# A helical minibinder against the phosphocarrier HPr

The target is an HPr-family phosphocarrier from Succinatimonas hippei: MIEFSFRISDGKCIHTRPAGELAKLLSAFSSDVTIEHKNQVADGKNLMSLMSLNLRGGDVIKIQIHGTDEIKVQHQCEYFLLNNF

The starting design is a 92-residue minibinder: SSLIEKFNEFLFELADKFEDELDEIFDEVRRAEDKEEIYDRFMKVFEKLADLVGFKSVEENKKEFRKIIKEFIDEIFERNRRRRRRRRRRHQ

Here is the predicted structure of the unmutated complex.
């Protein structure tokens, strides 16, 4: 299992296009991905679940990845987050 | 491919083409006070956008997609109700 935190850049908020792109990216992998913010947990492969977190600039999320390809998922997820949030 | 996967593929396409419309309806769900009104509103937006992109899977799976959306809205309202109850207890 891999776990890391990410802080949403100031001036950013989660819009449906980047959230959909993230969910689509993660759906290509077999590992389970959960994203947590303040006791709310979302399935990283589900756009509606991601939007339910209502993330804004400055928010810190915790990502948990578990599966056979979890290392690949971490690299792809971190790269996407850094370039879009 | 499961029904949830088909629903997600549809949402990915909507998110790509109609970001503003989707952002608005999700924000309306967060602010809504009447669950039945927001469900009807969400379904109207969803069906309109499905028609614009010509996504035939919506017609074939209409009942199941409605159920997925209703469950999402139910969960949001239940979460908001619990938060309001906790605030009132702490304030007393």
């Amino acid at each position: 299992m891999i776990e890391f935190s990410f802080r949403i850049s100031d001036g950013k908020c989660i819009h449906t296009r980047p959230a959909g792109e993230l969910a689509k990216l993660l759906s290509a992998f077999s590992s389970d991905v959960t994203i947590e913010h303040k006791n709310q947990v979302a399935d990283g492969k589900n756009l509606m679940s991601l939007m339910s977190l209502n993330l804004r600039g400055g928010d810190v999320i915790k990502i948990q990845i578990h599966g056979t390809d979890e290392i690949k998922v971490q690299h792809q997820c971190e790269y996407f987050l850094l370039n879009n949030f | 491919s499961s029904l949830i996967e088909k629903f997600n593929e549809f949402l990915f396409e909507l998110a790509d083409k109609f970001e503003d419309e989707l952002d608005e309806i999700f924000d309306e769900v967060r602010r809504a006070e009447d669950k039945e009104e927001i469900y009807d509103r969400f379904m109207k937006v969803f069906e309109k956008l499905a028609d614009l992109v010509g996504f035939k899977s919506v017609e074939e799976n209409k009942k199941e997609f409605r159920k997925i959306i209703k469950e999402f809205i139910d969960e949001i309202f239940e979460r908001n109700r619990r938060r309001r109850r906790r605030r009132r207890r702490r304030h007393q």

The site on the target has two neighbouring stretches. One runs from His15, Thr16 and Arg17 along a helix to Lys24. The other presents hydrophobic Leu47, Met48 and Met51, bordered by polar Gln40, Ser52 and Asn54. All structures and outcomes here are computed, and none is confirmed by experiment.

Each candidate makes swaps in the running best, initially the starting design, and is compared with it. Swaps carry forward only when a candidate becomes the running best.

## Helix 2 and its neighbours

The first candidate is Asp27→Arg + Arg30→Tyr + Asn80→Gln. Binder Arg30 hydrogen-bonds to target Asn54 and the Met51 backbone, while the other two residues have no lasting contact. Predicted affinity rises, and this becomes the running best. Tyr30 bonds to the backbone of target Met51 and Ser52 and rests against Asn54, while binder Asn8 gains contacts from target Lys45 to Leu47. The tyrosine is the likeliest contributor, though the swaps are not separated here.

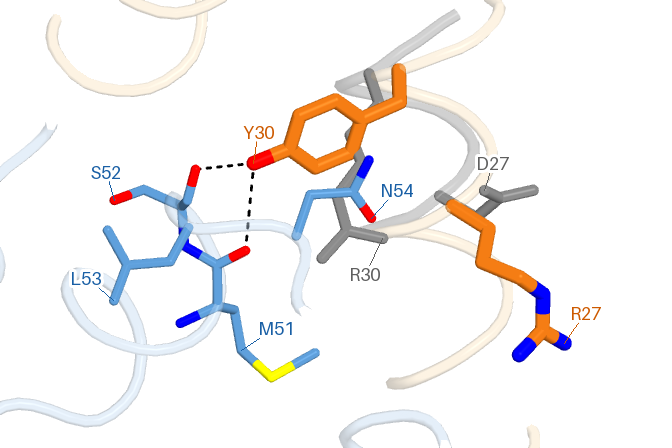
Arg30→Tyr and Asp27→Arg with target Met51 to Asn54, showing old side chains in gray, new ones in orange and target residues in blue. Throughout, dashed lines are the polar contacts of just the one model drawn; the text counts only contacts that most of the models share.

Next comes Glu19→Asp + Tyr30→Gln + Ile76→Leu. Glu19 forms a salt bridge with target Arg17, Tyr30 holds the target backbone, and Ile76 leans on target Ser52. The modelled interaction gets weaker. Leu76 keeps its contact, but Asp19 loses the salt bridge and Gln30 only grazes the target, so shorter reach may be the cause.

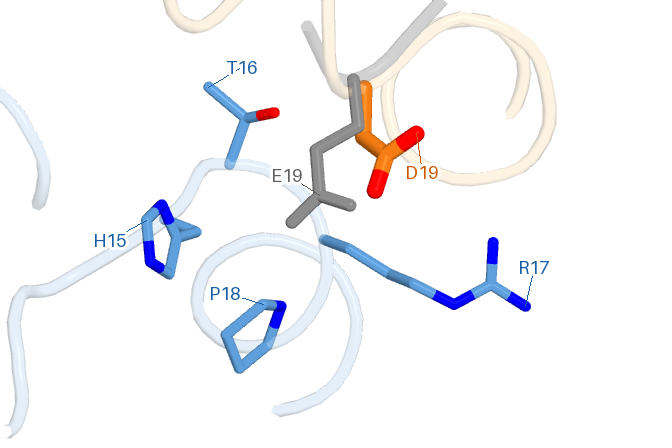
Glu19→Asp beside target His15 to Pro18.

Phe26→Leu + Tyr30→Asn + Arg79→Leu alters the tyrosine along with Phe26, which lies against target Thr16, Met48 and Met51, and Arg79, which bonds to target Gln40 and the Ser52 backbone. This candidate is predicted to bind far more weakly. It cannot be placed reliably on the target, so contacts offer no explanation.

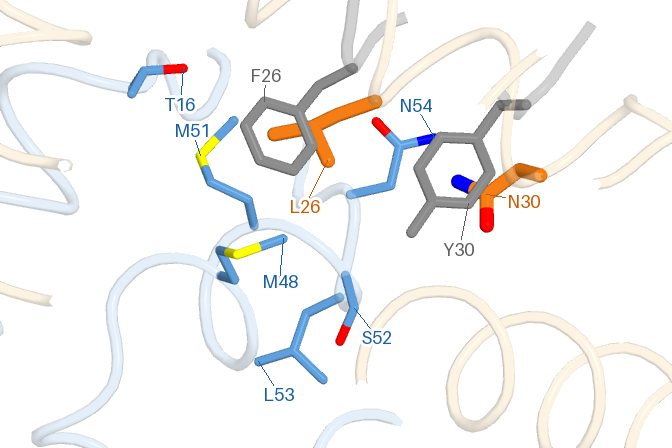
Tyr30→Asn and Phe26→Leu with target Thr16, Met48 and Met51 to Asn54.

In Leu22→Val + Phe42→Trp + Glu75→Tyr, the old residues touch target Thr16, Met48 and, faintly, Gln40, respectively. Predicted affinity falls sharply. Val22 and Trp42 keep their partners and Tyr75 gains a hydrogen bond to target Gln40, yet binder Phe12 slips off target Ala23, Lys24 and Leu47. Altered side-chain volumes may shift how the helices sit.

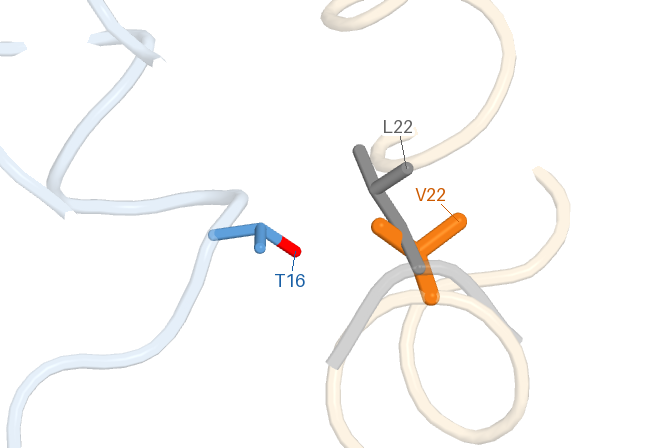
Leu22→Val beside target Thr16.

Leu22→Ile + Asp23→Leu changes neighbours of target Thr16: Leu22 rests on it, and Asp23 hydrogen-bonds to its side chain and backbone as well as to target His15. The modelled interaction gets much weaker. Both new residues merely brush the target. Leucine cannot replace a carboxylate's hydrogen bonds, which probably accounts for some of the loss.

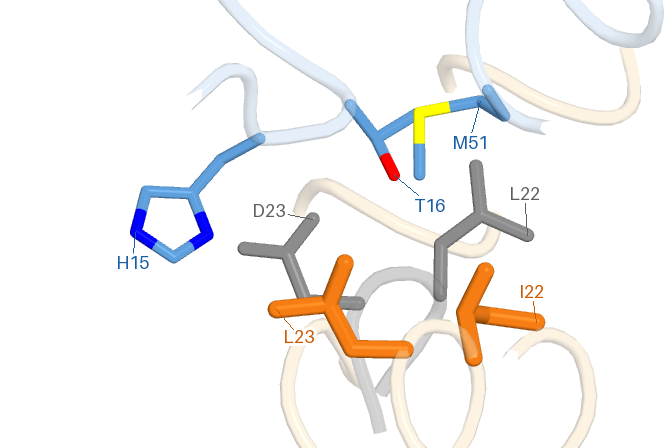
Asp23→Leu and Leu22→Ile with target His15, Thr16 and Met51.

Phe26→Leu, on its own, replaces the ring spanning target Thr16, Met48 and Met51. Predicted affinity falls steeply. Leu26 reaches only Met51 of these, and binder Asn8 loses its contacts. Hydrophobicity alone seems insufficient: the broad ring probably serves to bridge both stretches of the site.

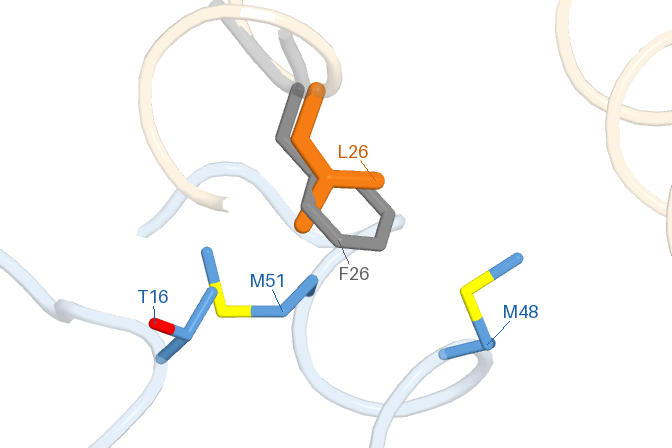
Phe26→Leu among target Thr16, Met48 and Met51.

## Helix 1 and the Ser52 edge

Ile4→Arg replaces a residue that just skims target Asn46. The candidate is predicted to bind more tightly and becomes the running best. Arg4 finds no stable partner on the target, so the contacts leave this gain unexplained.

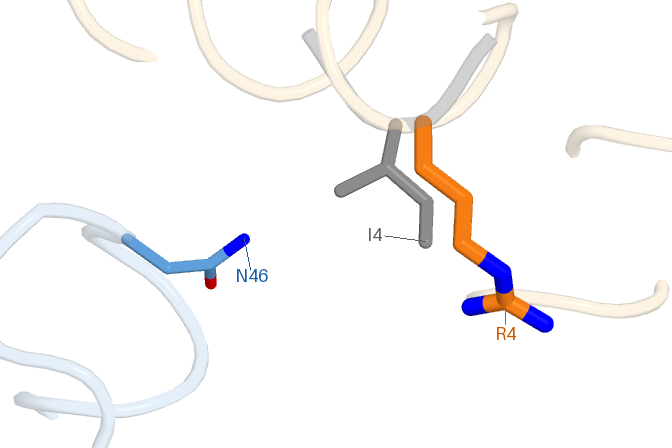
Ile4→Arg near target Asn46.

Tyr30→Ser + Ile68→Asp + Ile76→Leu involves the tyrosine on target Met51, Ser52 and Asn54, and isoleucines that graze target Met48 and rest on Ser52, respectively. A large fall in predicted affinity follows. Leu76 stays in contact, but Ser30 and Asp68 do not, and binder Phe7 leaves target Met48. Serine is probably too short, and a charge near the methionine may add to the cost.

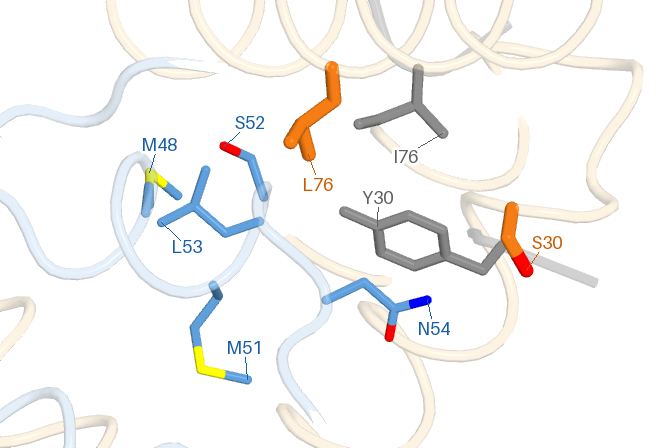
Tyr30→Ser and Ile76→Leu with target Met48 and Met51 to Asn54.

The next candidate is Phe12→Glu + Asp16→Glu + Asp23→Ser. Phe12 covers target Gly20, Ala23, Lys24 and Leu47, Asp16 bonds through its backbone to target Arg17, and Asp23 holds target His15 and Thr16. Modelled binding is far weaker. Glu12 reaches only target Lys24 and Leu47, Glu16 loses the backbone bond, and Ser23 keeps only the bond to the target's Thr16 backbone. Charge on a largely nonpolar patch and a thinner hydrogen-bond network are both plausible causes.

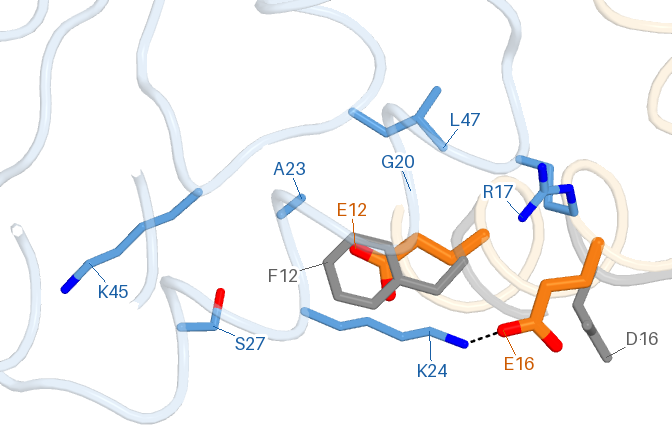
Phe12→Glu and Asp16→Glu with target Arg17, Gly20, Ala23, Lys24 and Leu47.

Tyr30→Arg + Gly54→Asn restores the original residue where tyrosine bonds to target Met51 and Ser52, and changes a binder loop glycine with no regular contact. Predicted affinity falls. Arg30 keeps target Met51 and Asn54 but misses Ser52, and binder Asn8 disengages. This supports a role for tyrosine in the first gain, although the loop swap could also matter.

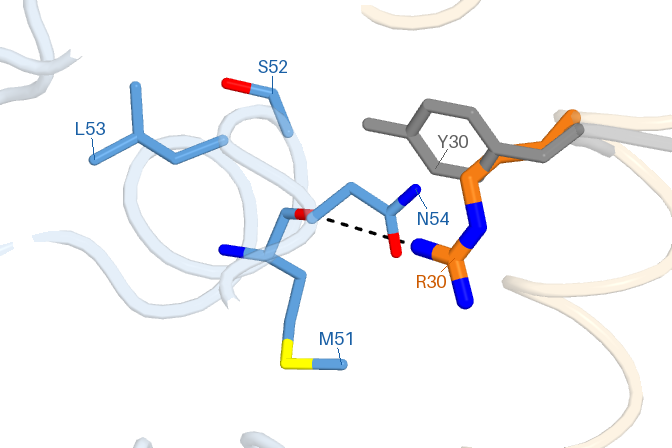
Tyr30→Arg beside target Met51 to Asn54.

Phe26→Leu + Ile68→Val + Ile76→Leu combines a swap of the bridging ring with swaps of the isoleucines near target Met48 and Ser52. The candidate is predicted to bind much more weakly, and no trustworthy arrangement of the complex emerges. Given its effect alone, Phe26→Leu could be enough to account for this.

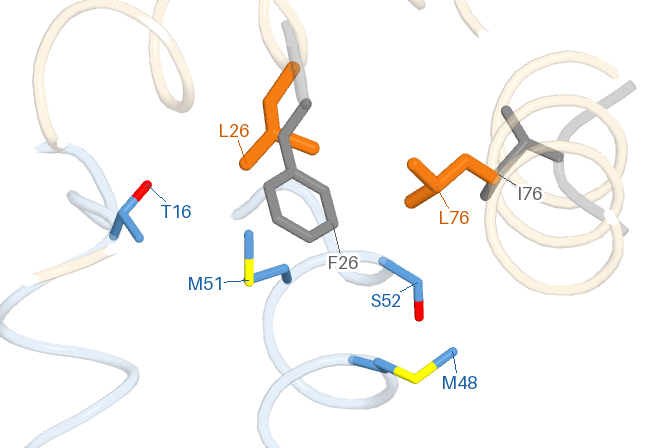
Phe26→Leu and Ile76→Leu with target Thr16, Met48, Met51 and Ser52.

## Around target Arg17 and the methionines

In Asp16→Glu + Arg87→Glu, Asp16 has a backbone bond to target Arg17, while Arg87 has no lasting contact. Predicted affinity is essentially unchanged. Glu16 keeps the bond and adds a salt bridge to target Lys24, which may be worth little if water competes for both charges.

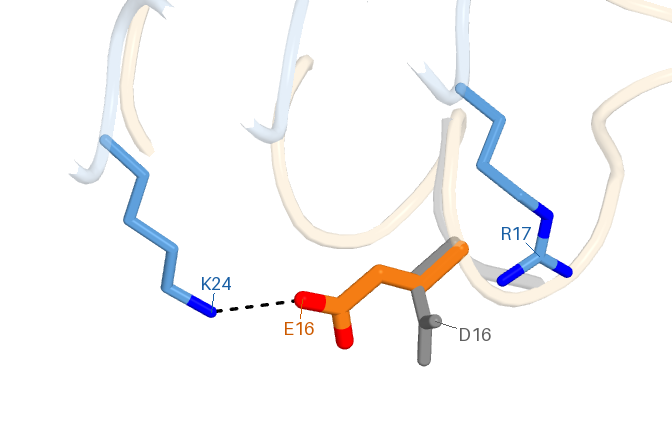
Asp16→Glu with target Arg17 and Lys24.

Asp16→Glu then appears alone, at the same contact with target Arg17. The modelled interaction holds about level. The backbone bond persists, this time without the salt bridge, and a bond made by the main chain plausibly tolerates either acid.

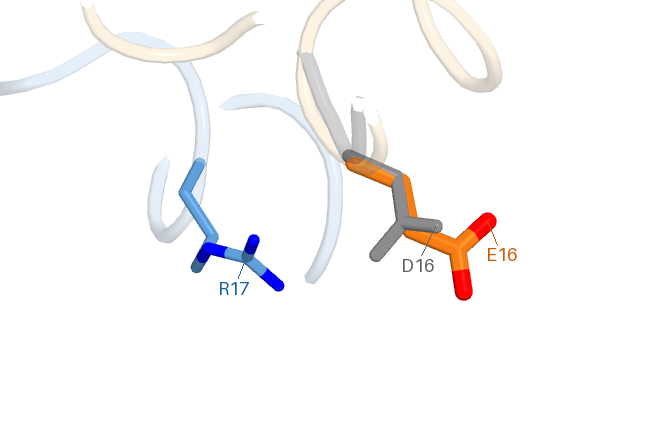
Asp16→Glu beside target Arg17.

Tyr30→Phe + Ile69→Gln removes the hydroxyl that bonds to target Met51 and Ser52, along with an isoleucine that brushes target Met48. Predicted binding stays about the same. Phe30 lacks the hydrogen bonds but still lies against target Ser52 and Asn54, suggesting that the ring matters more than its hydroxyl.

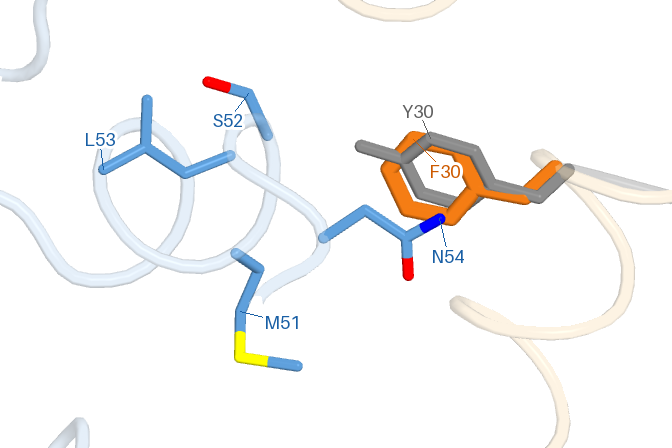
Tyr30→Phe beside target Met51 to Asn54.

Glu19→Gln + Phe72→Trp changes the salt-bridge partner of target Arg17 and a ring on target Met48 and Ser52. Predicted affinity hardly moves. Gln19 trades the salt bridge for hydrogen bonds with target Thr16 and Arg17, and Trp72 keeps its packing while bonding to the target's Met48 backbone. Either the charge is dispensable or the new bonds compensate.

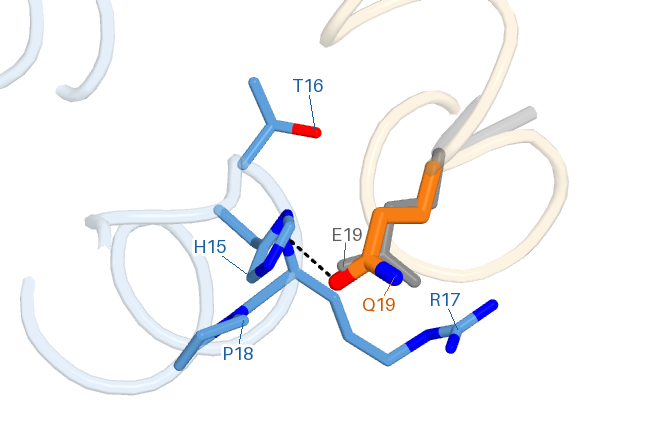
Glu19→Gln beside target His15 to Pro18.

Glu19→Tyr + Phe26→Met + Arg79→Thr replaces that same salt-bridge partner, the bridging ring, and the arginine on target Gln40 and Ser52. The modelled interaction weakens greatly. Thr79 preserves the arginine's contacts, but Tyr19 forms no salt bridge, Met26 touches only target Met51, and binder Asp23 releases target His15. The resemblance to Leu26 makes the missing Phe26 ring a leading suspect.

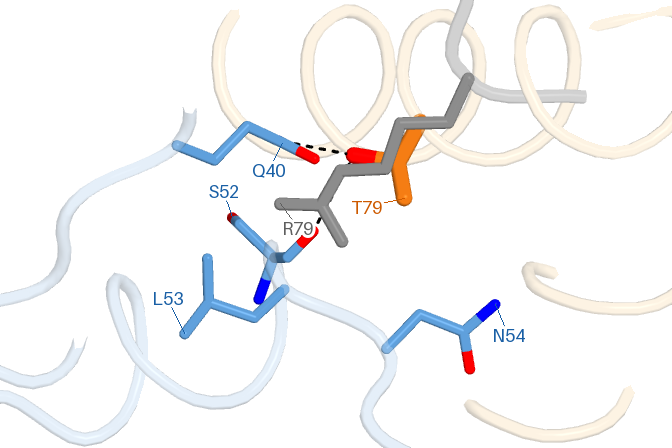
Arg79→Thr with target Gln40 and Ser52 to Asn54, the old binder overlaid on the new pose.

## The flanks at target Gly20 and Asn54

Phe12→Ile + Glu71→Lys changes the ring over target Gly20, Ala23, Lys24 and Leu47, plus a glutamate with no stable contact. Predicted affinity rises, making this the running best. Ile12 covers the same residues, and Lys71 stays off the target. A compact hydrophobe may fit better, or the charge reversal may act indirectly; the contacts do not settle it.

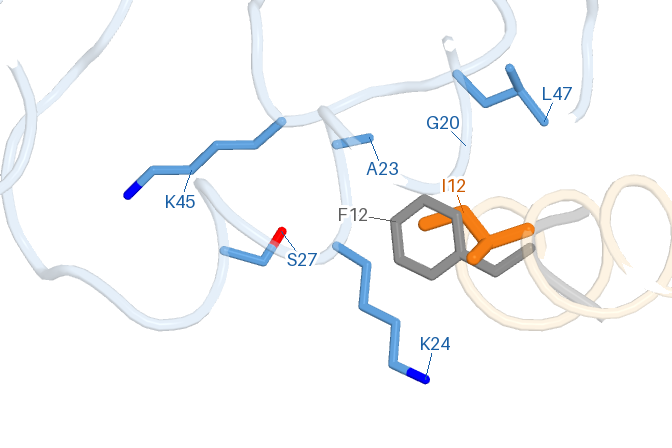
Phe12→Ile with target Gly20, Ala23, Lys24 and Leu47.

Tyr30→Glu + Ile68→Val + Arg79→Asn replaces the tyrosine and arginine that bond to the target's Ser52 backbone, and the isoleucine grazing target Met48. This candidate is predicted to bind far more weakly. Glu30 bonds to target Asn54 and pairs with target Arg56, Val68 loses contact, and Asn79 touches target Gln40 without hydrogen bonding. The new salt bridge apparently cannot repay the loss of the ring and the backbone bonds.

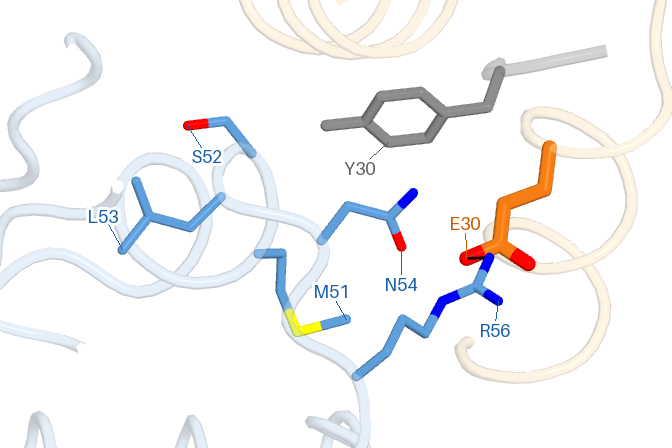
Tyr30→Glu with target Met51 to Asn54 and Arg56.

## The whole interface

The best design overall carries Ile4→Arg + Phe12→Ile + Asp27→Arg + Arg30→Tyr + Glu71→Lys + Asn80→Gln and is predicted to bind far more tightly than the start.

Its sequence is: SSLREKFNEFLIELADKFEDELDEIFREVYRAEDKEEIYDRFMKVFEKLADLVGFKSVEENKKEFRKIIKKFIDEIFERQRRRRRRRRRRHQ

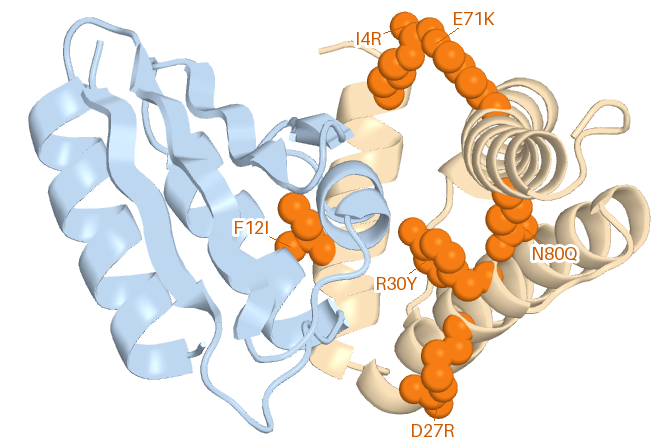
The final complex, with the target pale blue, the binder pale orange and side chains that differ from the start as orange spheres.

The predictions favor a binder with phenylalanine at position 26, spanning target Thr16, Met48 and Met51, and an aromatic ring, tyrosine or phenylalanine, at position 30 beside target Ser52 and Asn54. On the evidence of combined swaps, they also favor Asp23 for hydrogen bonds to target His15 and Thr16, and a hydrophobe such as isoleucine at position 12. Binder Phe7, Leu11, Phe42 and Phe72 complete a nonpolar enclosure around target Met48. Binder Leu22 and Arg79 are prudent to keep, although neither is tested alone. Binder position 4 does better with arginine than isoleucine, while Glu16, and Gln19 together with Trp72, are tolerated.

The predictions disfavor giving up the ring at binder position 26 or 30, stripping hydrogen bonds from position 23, and probably placing an acid at position 12. An added salt bridge or hydrogen bond at the rim shows no sign of making up for lost packing.